The target is a DUF86 domain-containing protein: MRDNKLYLKDILDAMSAIERFVEGVDFENFKNNDEKSSAVIKKFEIIGEAAKNIPEDIRQMYPDVPWKEMSMFRDKLVHFYFGMKYEIIWATIKDVIPQLKPVIRKILDDLEAGK

The starting design is a 94-residue minibinder: MEKIVEAFNELSKEQQKKALEELAEFLEVYIGLSPKKSKKLIELHKEVVKAVKEEKGYEEVAKKAIEVFIEEMKESGEKDILSYGKNLIKLFAQ

Co-folded model of the target and the binder:
């Protein structure tokens, strides 16, 4: 069993990497930059795999975190037939990550403080 | 606003259904990931799913989707939130 702190760190590191990848980048440049968009999608894959490994008791302790949705996000992207894939990715980057990152940080800080 | 509805209305019924199915999936994913749940988006999602299932009311729900997305973009107050409006335009205007 891996240390739960390592999975939370993986999530935070991936979120930070996504923020760096799109710093100063608008949506049209993101959508048309295969290198950046592929790198972002890979980071969401990492987030999803790490979320799957967070134990159920921790997930129940923090039920406002969308653990299941985080783990399924990459798989949901294949459902976008007419190319709204990049739009949902961009919306997630701009609206969701800023809300989730501080919550994940708080959980990690709680665990490091002696949980 | 009216031009987006006109573009949607020029789609075949089958194209309109597919556009609304993809909108329903977008809403499901976005709502599920968002820590803060928008009541307007949740209600819109229910209405879009209902319209697709019943195969009627497409124009009415498309108009409501445009209104809701514009309101959500304004309340968010950020330039990058305009991507929701652009997504809807691209989807409905194909």
């Amino acid at each position: 069993m891996r240390d739960n702190k390592l999975y939370l760190k993986d999530i935070l590191d991936a979120m930070s990497a996504i923020e760096r990848f799109v710093e100063g980048v608008d949506f049209e440049n993101f959508k048309n930059n295969d290198e950046k968009s592929s790198a972002v999608i890979k980071k969401f894959e990492i987030i999803g795999e790490a979320a799957k490994n967070i134990p159920e008791d921790i997930r129940q302790m923090y039920p406002d975190v969308p653990w299941k949705e985080m783990s399924m996000f990459r798989d949901k992207l294949v459902h976008f037939y007419f190319g709204m894939k990049y739009e949902i990715i961009w919306a997630t980057i701009k609206d969701v990550i800023p809300q989730l990152k501080p919550v994940i940080r708080k959980i990690l800080d709680d665990l490091e403080a002696g949980k | 606003m009216e031009k987006i509805v006109e573009a949607f209305n020029e789609l075949s019924k089958e194209q309109q259904k597919k556009a609304l199915e993809e909108l329903a999936e977008f809403l499901e994913v976005y709502i599920g990931l968002s820590p803060k749940k928008s009541k307007k988006l949740i209600e819109l999602h229910k209405e879009v799913v209902k319209a697709v299932k019943e195969e009627k009311g497409y124009e009415e729900v498309a108009k409501k989707a445009i209104e809701v997305f514009i309101e959500e973009m304004k309340e968010s107050g950020e330039k990058d939130i305009l991507s929701y409006g652009k997504n809807l335009i691209k989807l409905f205007a194909q």

The site is a mostly helical surface of the target, with hydrophobic residues such as Phe73, Phe80 and Ile88 among charged ones such as Lys76, Glu87 and Asp95. The binder meets it mainly with helix 2, assisted by helix 5. Every structure and binding effect described here is a computational prediction, not a measurement. Each step mutates the best design so far, the incumbent, and is compared with it.

Is the Y30Q, D80Q, L91I variant worth pursuing for binding?

Prediction: No, it binds worse. In the starting design, binder Tyr30 lies against the target's Ile88 and Ala91 and hydrogen-bonds to its Asp95, while binder Asp80 and Leu91 meet target Lys94 and Met84. The variant has no reliable pose, so its contacts cannot tell us which mutation matters.

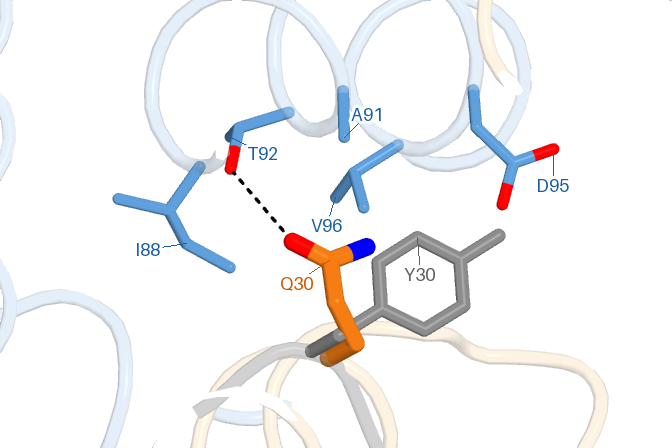
Y30Q near target Ile88, Ala91 and Asp95, with the old side chain gray, the new one orange and target residues blue. These views use one predicted model apiece and draw its polar contacts as dashes; the text goes by what most predictions agree on, which may be fewer bonds.

How should the V29M, Y84A, N87K variant rank against the incumbent?

Prediction: About level. Binder Met29 keeps valine's target neighbors, Phe73, Lys76, Phe80 and Ile88. Binder Ala84 gives up tyrosine's contact with target Ala91, and Lys87 reaches target Glu87 but also approaches the like-charged Lys31. Small effects may be canceling, and the starting design stays.

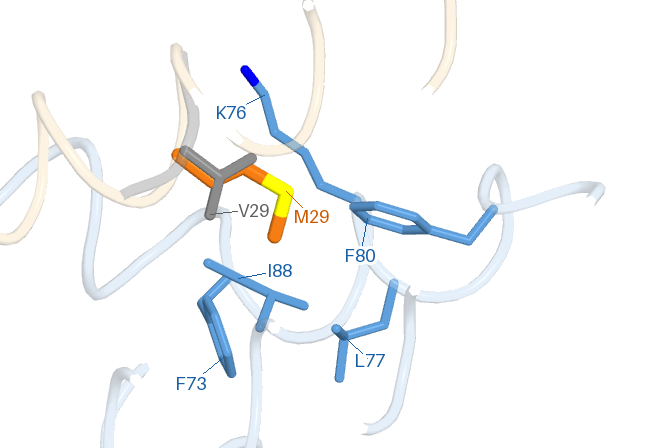
V29M among target Phe73, Lys76, Phe80 and Ile88.

Would E22Y, E25F and D80F together be a gain or a loss for binding?

Prediction: A large gain. Binder Phe25 trades glutamate's salt bridge to target Lys76 and hydrogen bond to His79 for nonpolar contact with both, still touching target Phe80. Binder Tyr22 retains a hydrogen bond to the target's Tyr81 backbone, and the binder's new Phe80 meets target Glu87 instead of Lys94.

Replacing acids with rings plausibly buries more greasy surface, though no single mutation can be credited. All three carry forward into the new incumbent.

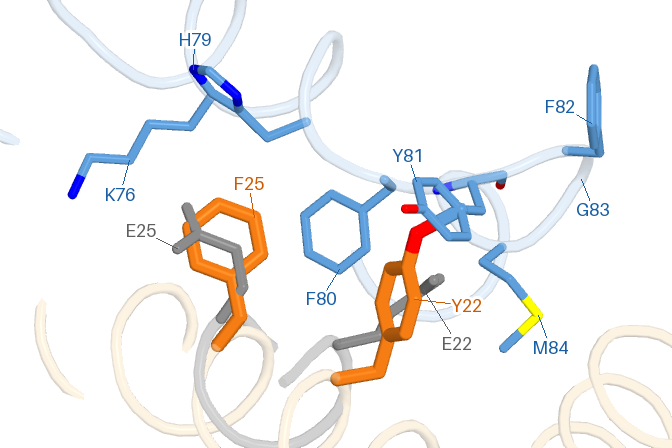
E22Y and E25F beside target Lys76, His79, Phe80 and Tyr81.

Is the V29T variant the better binder here?

Prediction: No, it is comparable. Threonine has nearly valine's shape and touches the same target residues, Phe73, Lys76, Phe80 and Ile88. This spot seems to tolerate a hydroxyl without rewarding it, and the binder keeps Val29.

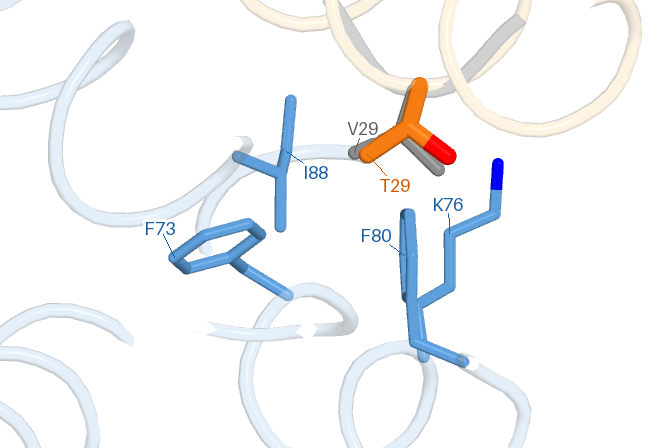
V29T with target Phe73, Lys76, Phe80 and Ile88.

Is this binder improved by Y22E and F25Y?

Prediction: It appears so, by a wide margin. Binder Tyr25 stays against target His79 and Phe80 and adds a hydrogen bond to the backbone of Lys76. The restored binder Glu22 holds the target's Tyr81 backbone and regains contact with Met84. A ring that also offers a polar anchor may suit position 25, but either mutation could drive the gain. This pair joins D80F in the incumbent.

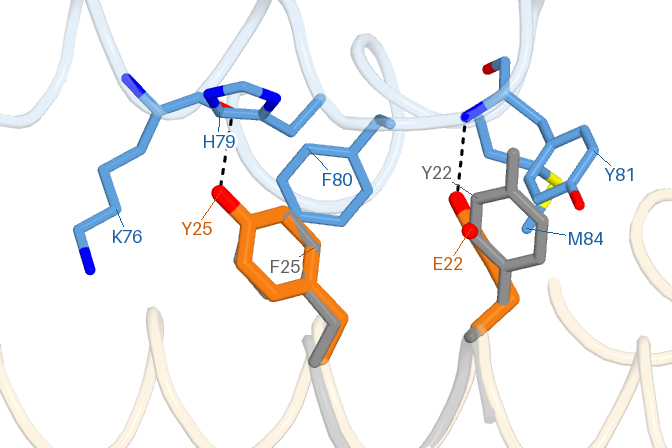
Y22E and F25Y alongside target Lys76, His79, Phe80, Tyr81 and Met84.

Would the Y30M variant bind less well than the incumbent?

Prediction: Yes, less well. Binder Tyr30 spans target Ile88, Ala91, Asp95 and Val96, and methionine reaches all of these except Asp95. A broad ring with a polar tip probably covers this mixed patch better than a flexible chain.

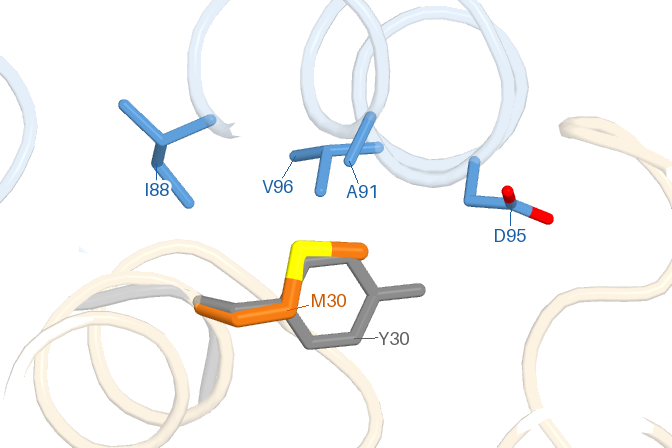
Y30M against target Ile88, Ala91, Asp95 and Val96.

Is the K36I, K74R variant worth pursuing?

Prediction: No, it binds far worse. Both mutations sit in binder loops. Ile36 touches target Gln99 but lacks the backbone hydrogen bond that Lys36 makes to it, while Arg74, like the lysine, only grazes target Asp95. These modest changes do not readily explain so large a drop.

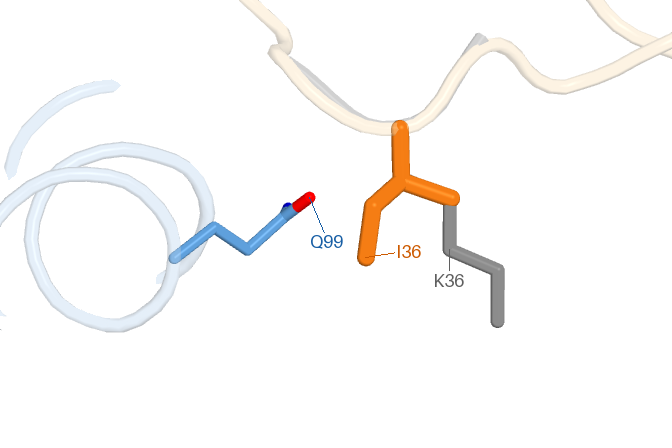
K36I next to target Gln99.

Where should the P35H, L91W variant rank against the incumbent?

Prediction: Far below it. Binder Pro35 rests on target Gln99 and Leu100, whereas histidine leaves Gln99 and hydrogen-bonds to the Asp64 backbone. Binder Trp91 adds target Phe82 to leucine's partners, Tyr81 and Met84. The new contacts do not account for the loss; a loop deprived of proline's rigidity or a crowded tryptophan might.

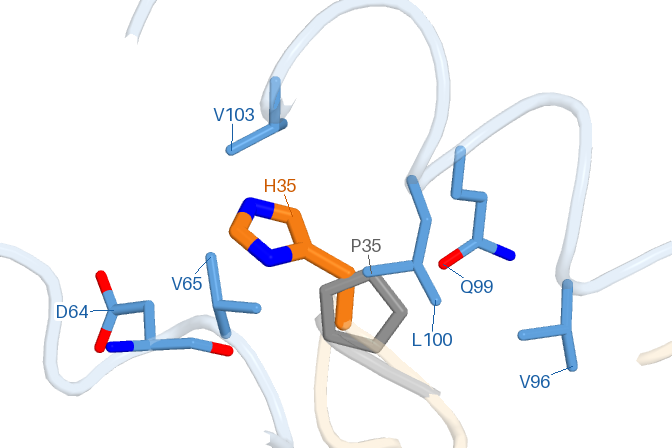
P35H near target Asp64, Gln99, Leu100 and Val103.

Would E22M, L33F and F92I add up to a gain or a loss?

Prediction: A large loss. Binder Phe33 reaches beyond leucine to target Phe44, Pro66, Met70 and Leu100. However, binder Met22 loses the hydrogen bond to the target's Tyr81 backbone, and binder Ile92 loses the contact phenylalanine has with that residue. The weaker grip around Tyr81 may be responsible, or the ring at 33 may be too bulky.

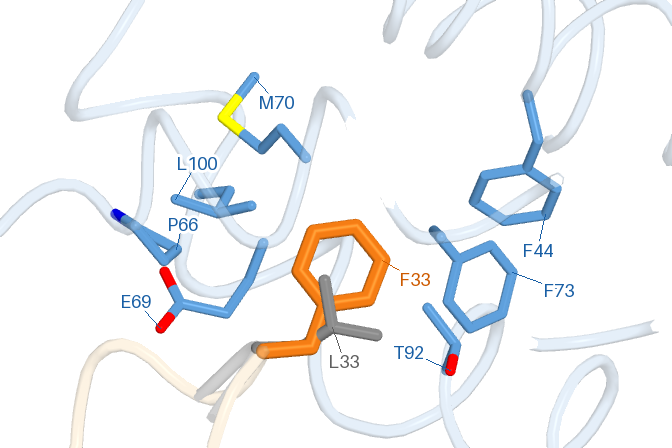
L33F among target Phe44, Pro66, Met70, Phe73 and Leu100.

Is the E28R, V29I, E75L variant the better binder?

Prediction: No, it is much worse. Binder Arg28 reverses a charge and forfeits the salt bridge to target Lys76. Binder Ile29 loses touch with target Phe80 and Ile88, and Leu75 abandons glutamate's contacts with target Lys94 and Asp95. Any of these could contribute.

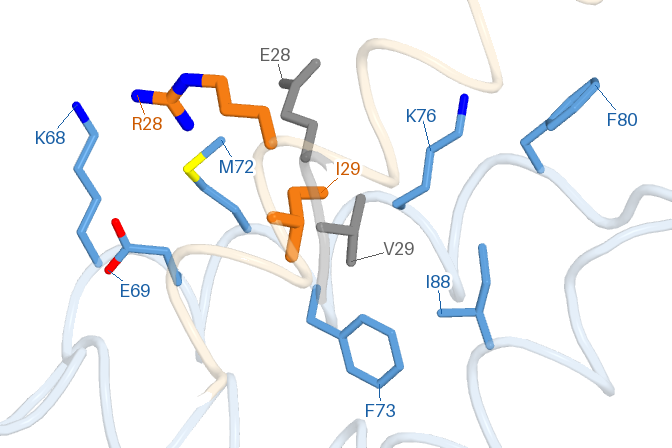
V29I and E28R near target Phe73, Lys76, Phe80 and Ile88.

Do Y25V, P35T and N87I improve this binder?

Prediction: It appears not; binding worsens sharply. Binder Val25 cannot make tyrosine's hydrogen bond to the target's Lys76 backbone, and binder Ile87 cannot make asparagine's to target Glu87. Binder Thr35 gains one to target Gln99, but the whole pose shifts, making blame hard to place.

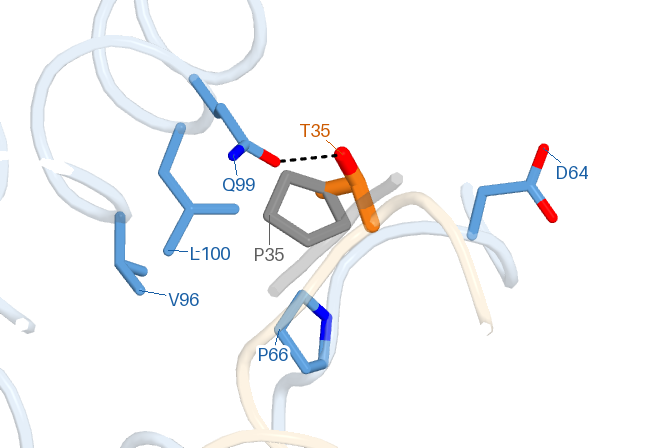
P35T beside target Val96, Gln99 and Leu100.

Would the E28Q variant bind less well than the incumbent?

Prediction: Yes, far less well. Binder Glu28 forms a salt bridge with target Lys76, while glutamine, similar in size but neutral, finds no lasting partner. Binder Glu75 also lets go of target Lys94 and Asp95. This lone mutation suggests that the negative charge at 28 matters, which fits the earlier result with arginine.

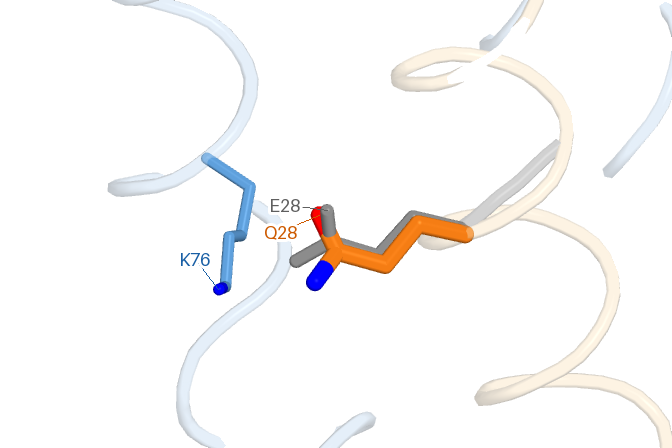
E28Q facing target Lys76.

Is the E22D variant worth pursuing for binding?

Prediction: No, it binds much worse. Binder Asp22 keeps the charge and the hydrogen bond to the target's Tyr81 backbone but, one carbon shorter, no longer touches target Phe80 or Met84. Binder Glu75 again loses its contacts. Glutamate's reach seems to count here, and charge alone is not enough.

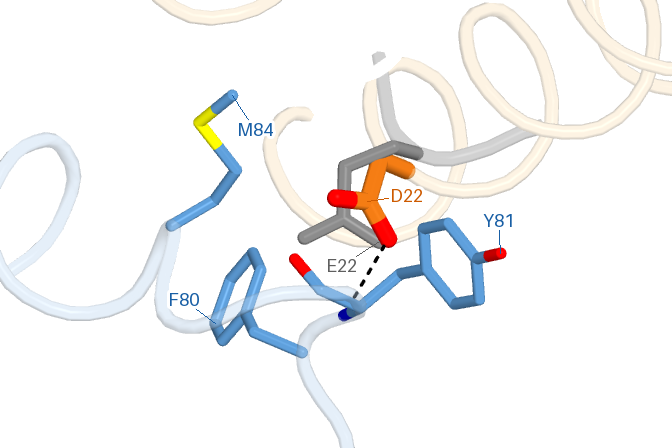
E22D near target Phe80, Tyr81 and Met84.

How should the S34L variant rank against the incumbent?

Prediction: Above it. Binder Ser34, in the loop after helix 2, only brushes target Val96, and leucine lightly touches both Val96 and Gln99. Elsewhere, binder Met73 gains contact with target Ala91, while binder Lys36 loses its backbone hydrogen bond to Gln99. Such light contacts explain little, though leucine may help settle the loop. S34L carries forward.

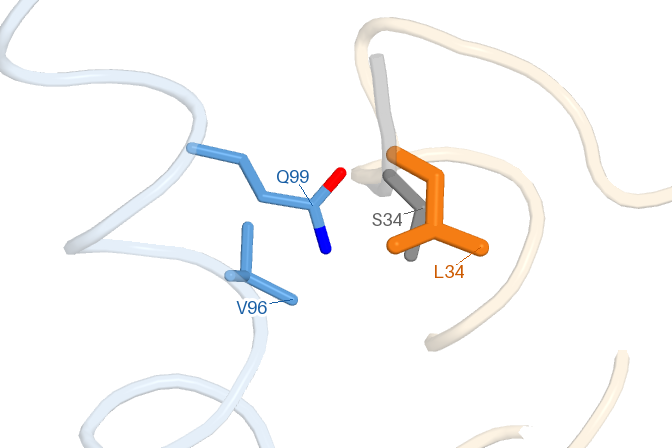
S34L by target Val96 and Gln99.

Would E22Y with L88I be a gain or a loss?

Prediction: A large loss. Binder Tyr22 hydrogen-bonds to the backbone of target Met84 instead of Tyr81, and binder Ile88 loses leucine's contact with Met84. Tyr22 is also part of an earlier large gain, so its effect may depend on its neighbors, or the cost may lie with isoleucine.

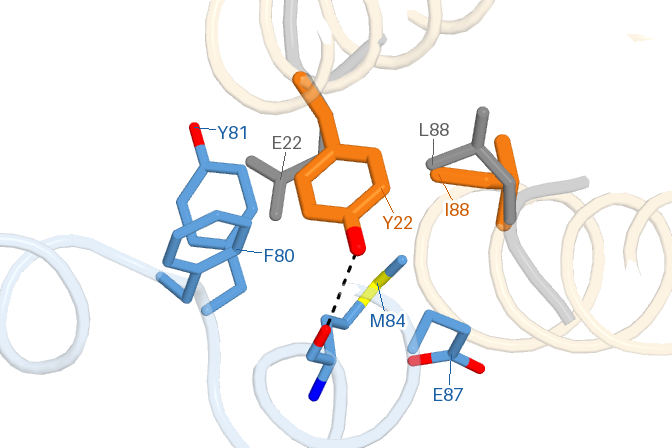
E22Y and L88I around target Phe80, Tyr81, Met84 and Glu87.

Is the F26L variant the better binder here?

Prediction: No, it is far worse. Binder Phe26, in the middle of helix 2's contact face, covers target Phe80, Glu87 and Ile88, and leucine falls short of Glu87. Binder Lys74 and Ser76 also lose their backbone hydrogen bonds to target Asp95. The full ring probably fills space that helps seat the rest of the interface.

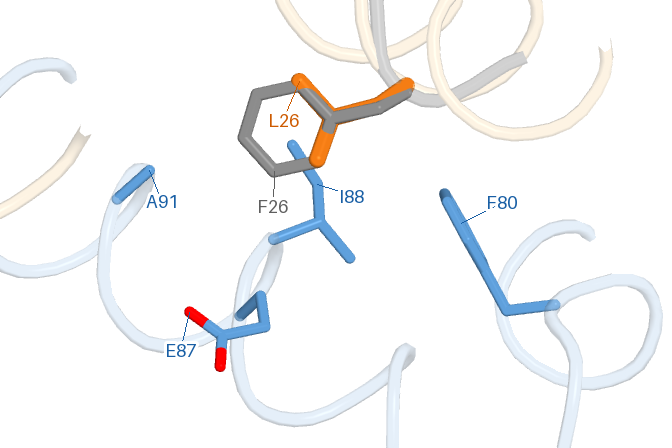
F26L with target Phe80, Glu87, Ile88 and Ala91.

Is this binder improved by E22F, Y30N and P35S?

Prediction: It appears not; binding worsens greatly. The mutations remove binder Glu22's hydrogen bond to target Tyr81, the Tyr30 ring over target Ile88 and Ala91, and the proline against target Gln99 and Leu100. No dependable pose emerges, so what the replacements touch is unknown.

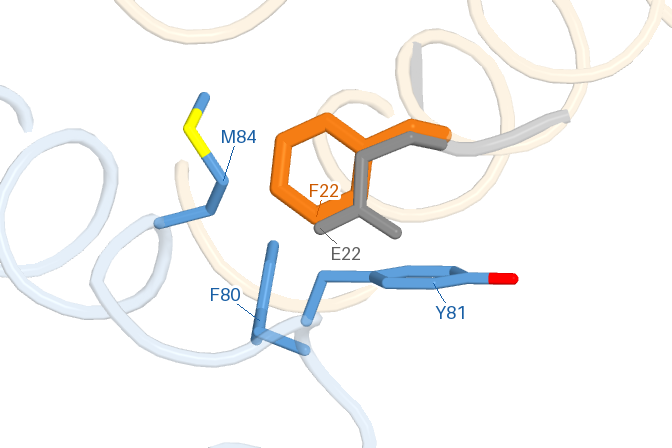
E22F near target Phe80, Tyr81 and Met84, with the variant laid onto the incumbent's pose.

Would the Y25F, M73F, E75A variant bind less well than the incumbent?

Prediction: Yes, less well. Binder Phe25 keeps tyrosine's neighbors but lacks the hydroxyl that bonds to the target's Lys76 backbone. Binder Phe73 meets target Ala91 as methionine does, and Ala75 keeps its backbone hydrogen bond to target Asp95 with less contact otherwise. The result fits a useful hydroxyl at 25 without isolating it.

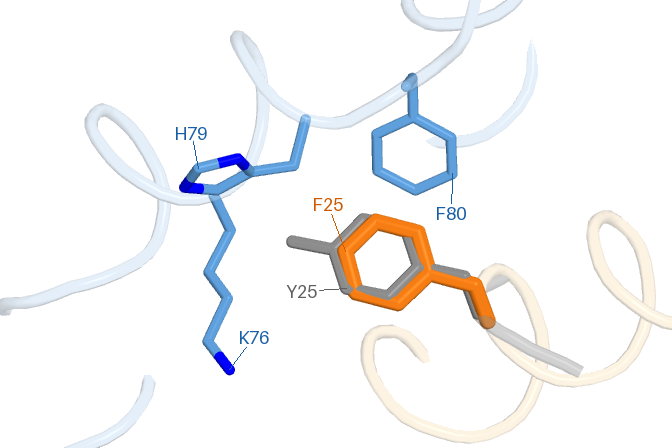
Y25F against target Lys76, His79 and Phe80.

Is the V29A variant worth pursuing?

Prediction: No, it binds worse. Binder Ala29 still touches target Phe80 and Ile88 but no longer reaches Phe73 or Lys76. Since threonine keeps them all and ranks level with valine, filling this space seems to matter more than being strictly nonpolar.

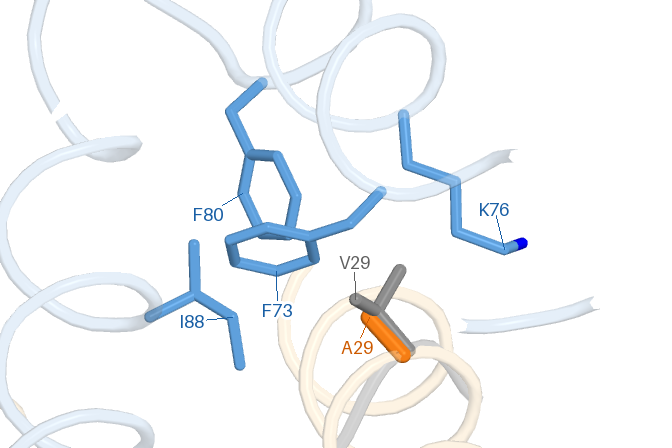
V29A among target Phe73, Lys76, Phe80 and Ile88.

The best design overall is the incumbent that S34L produces: MEKIVEAFNELSKEQQKKALEELAYFLEVYIGLLPKKSKKLIELHKEVVKAVKEEKGYEEVAKKAIEVFIEEMKESGEKFILSYGKNLIKLFAQ

It differs from the start by E25Y, S34L and D80F, has a confidently modelled interface, and is predicted to bind far better.

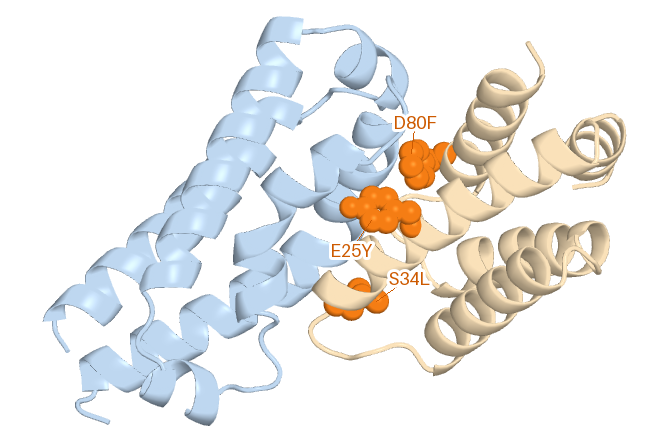
The final complex, with the target pale blue, the binder pale orange and side chains that differ from the start as orange spheres.

So what does this target want from a binder? The predictions favor a helix 2 face with rings at 25, 26 and 30: tyrosine by the target's Lys76 and His79, phenylalanine over its Phe80 and Ile88, and tyrosine reaching its Asp95. Among them, position 29 needs about valine's bulk. Glutamates flank this core, with binder Glu22 reaching the target's Tyr81 backbone and Phe80, and binder Glu28 pairing with target Lys76.

Around the edges, the predictions favor leucine at binder position 34. Binder Phe80 ends up against target Phe27, Glu87, Trp90 and Ala91, though its benefit is never isolated. The same caution applies to keeping binder Leu33 and Pro35, the loop at 73 to 76 around target Asp95, and the helix 5 residues facing target Tyr81 and Met84.

The changes to avoid, on these predictions, are shortening binder Glu22, neutralizing Glu28, shrinking Val29 to alanine, and giving up the rings at 26 or 30. Even swaps that look conservative can carry a large predicted cost here.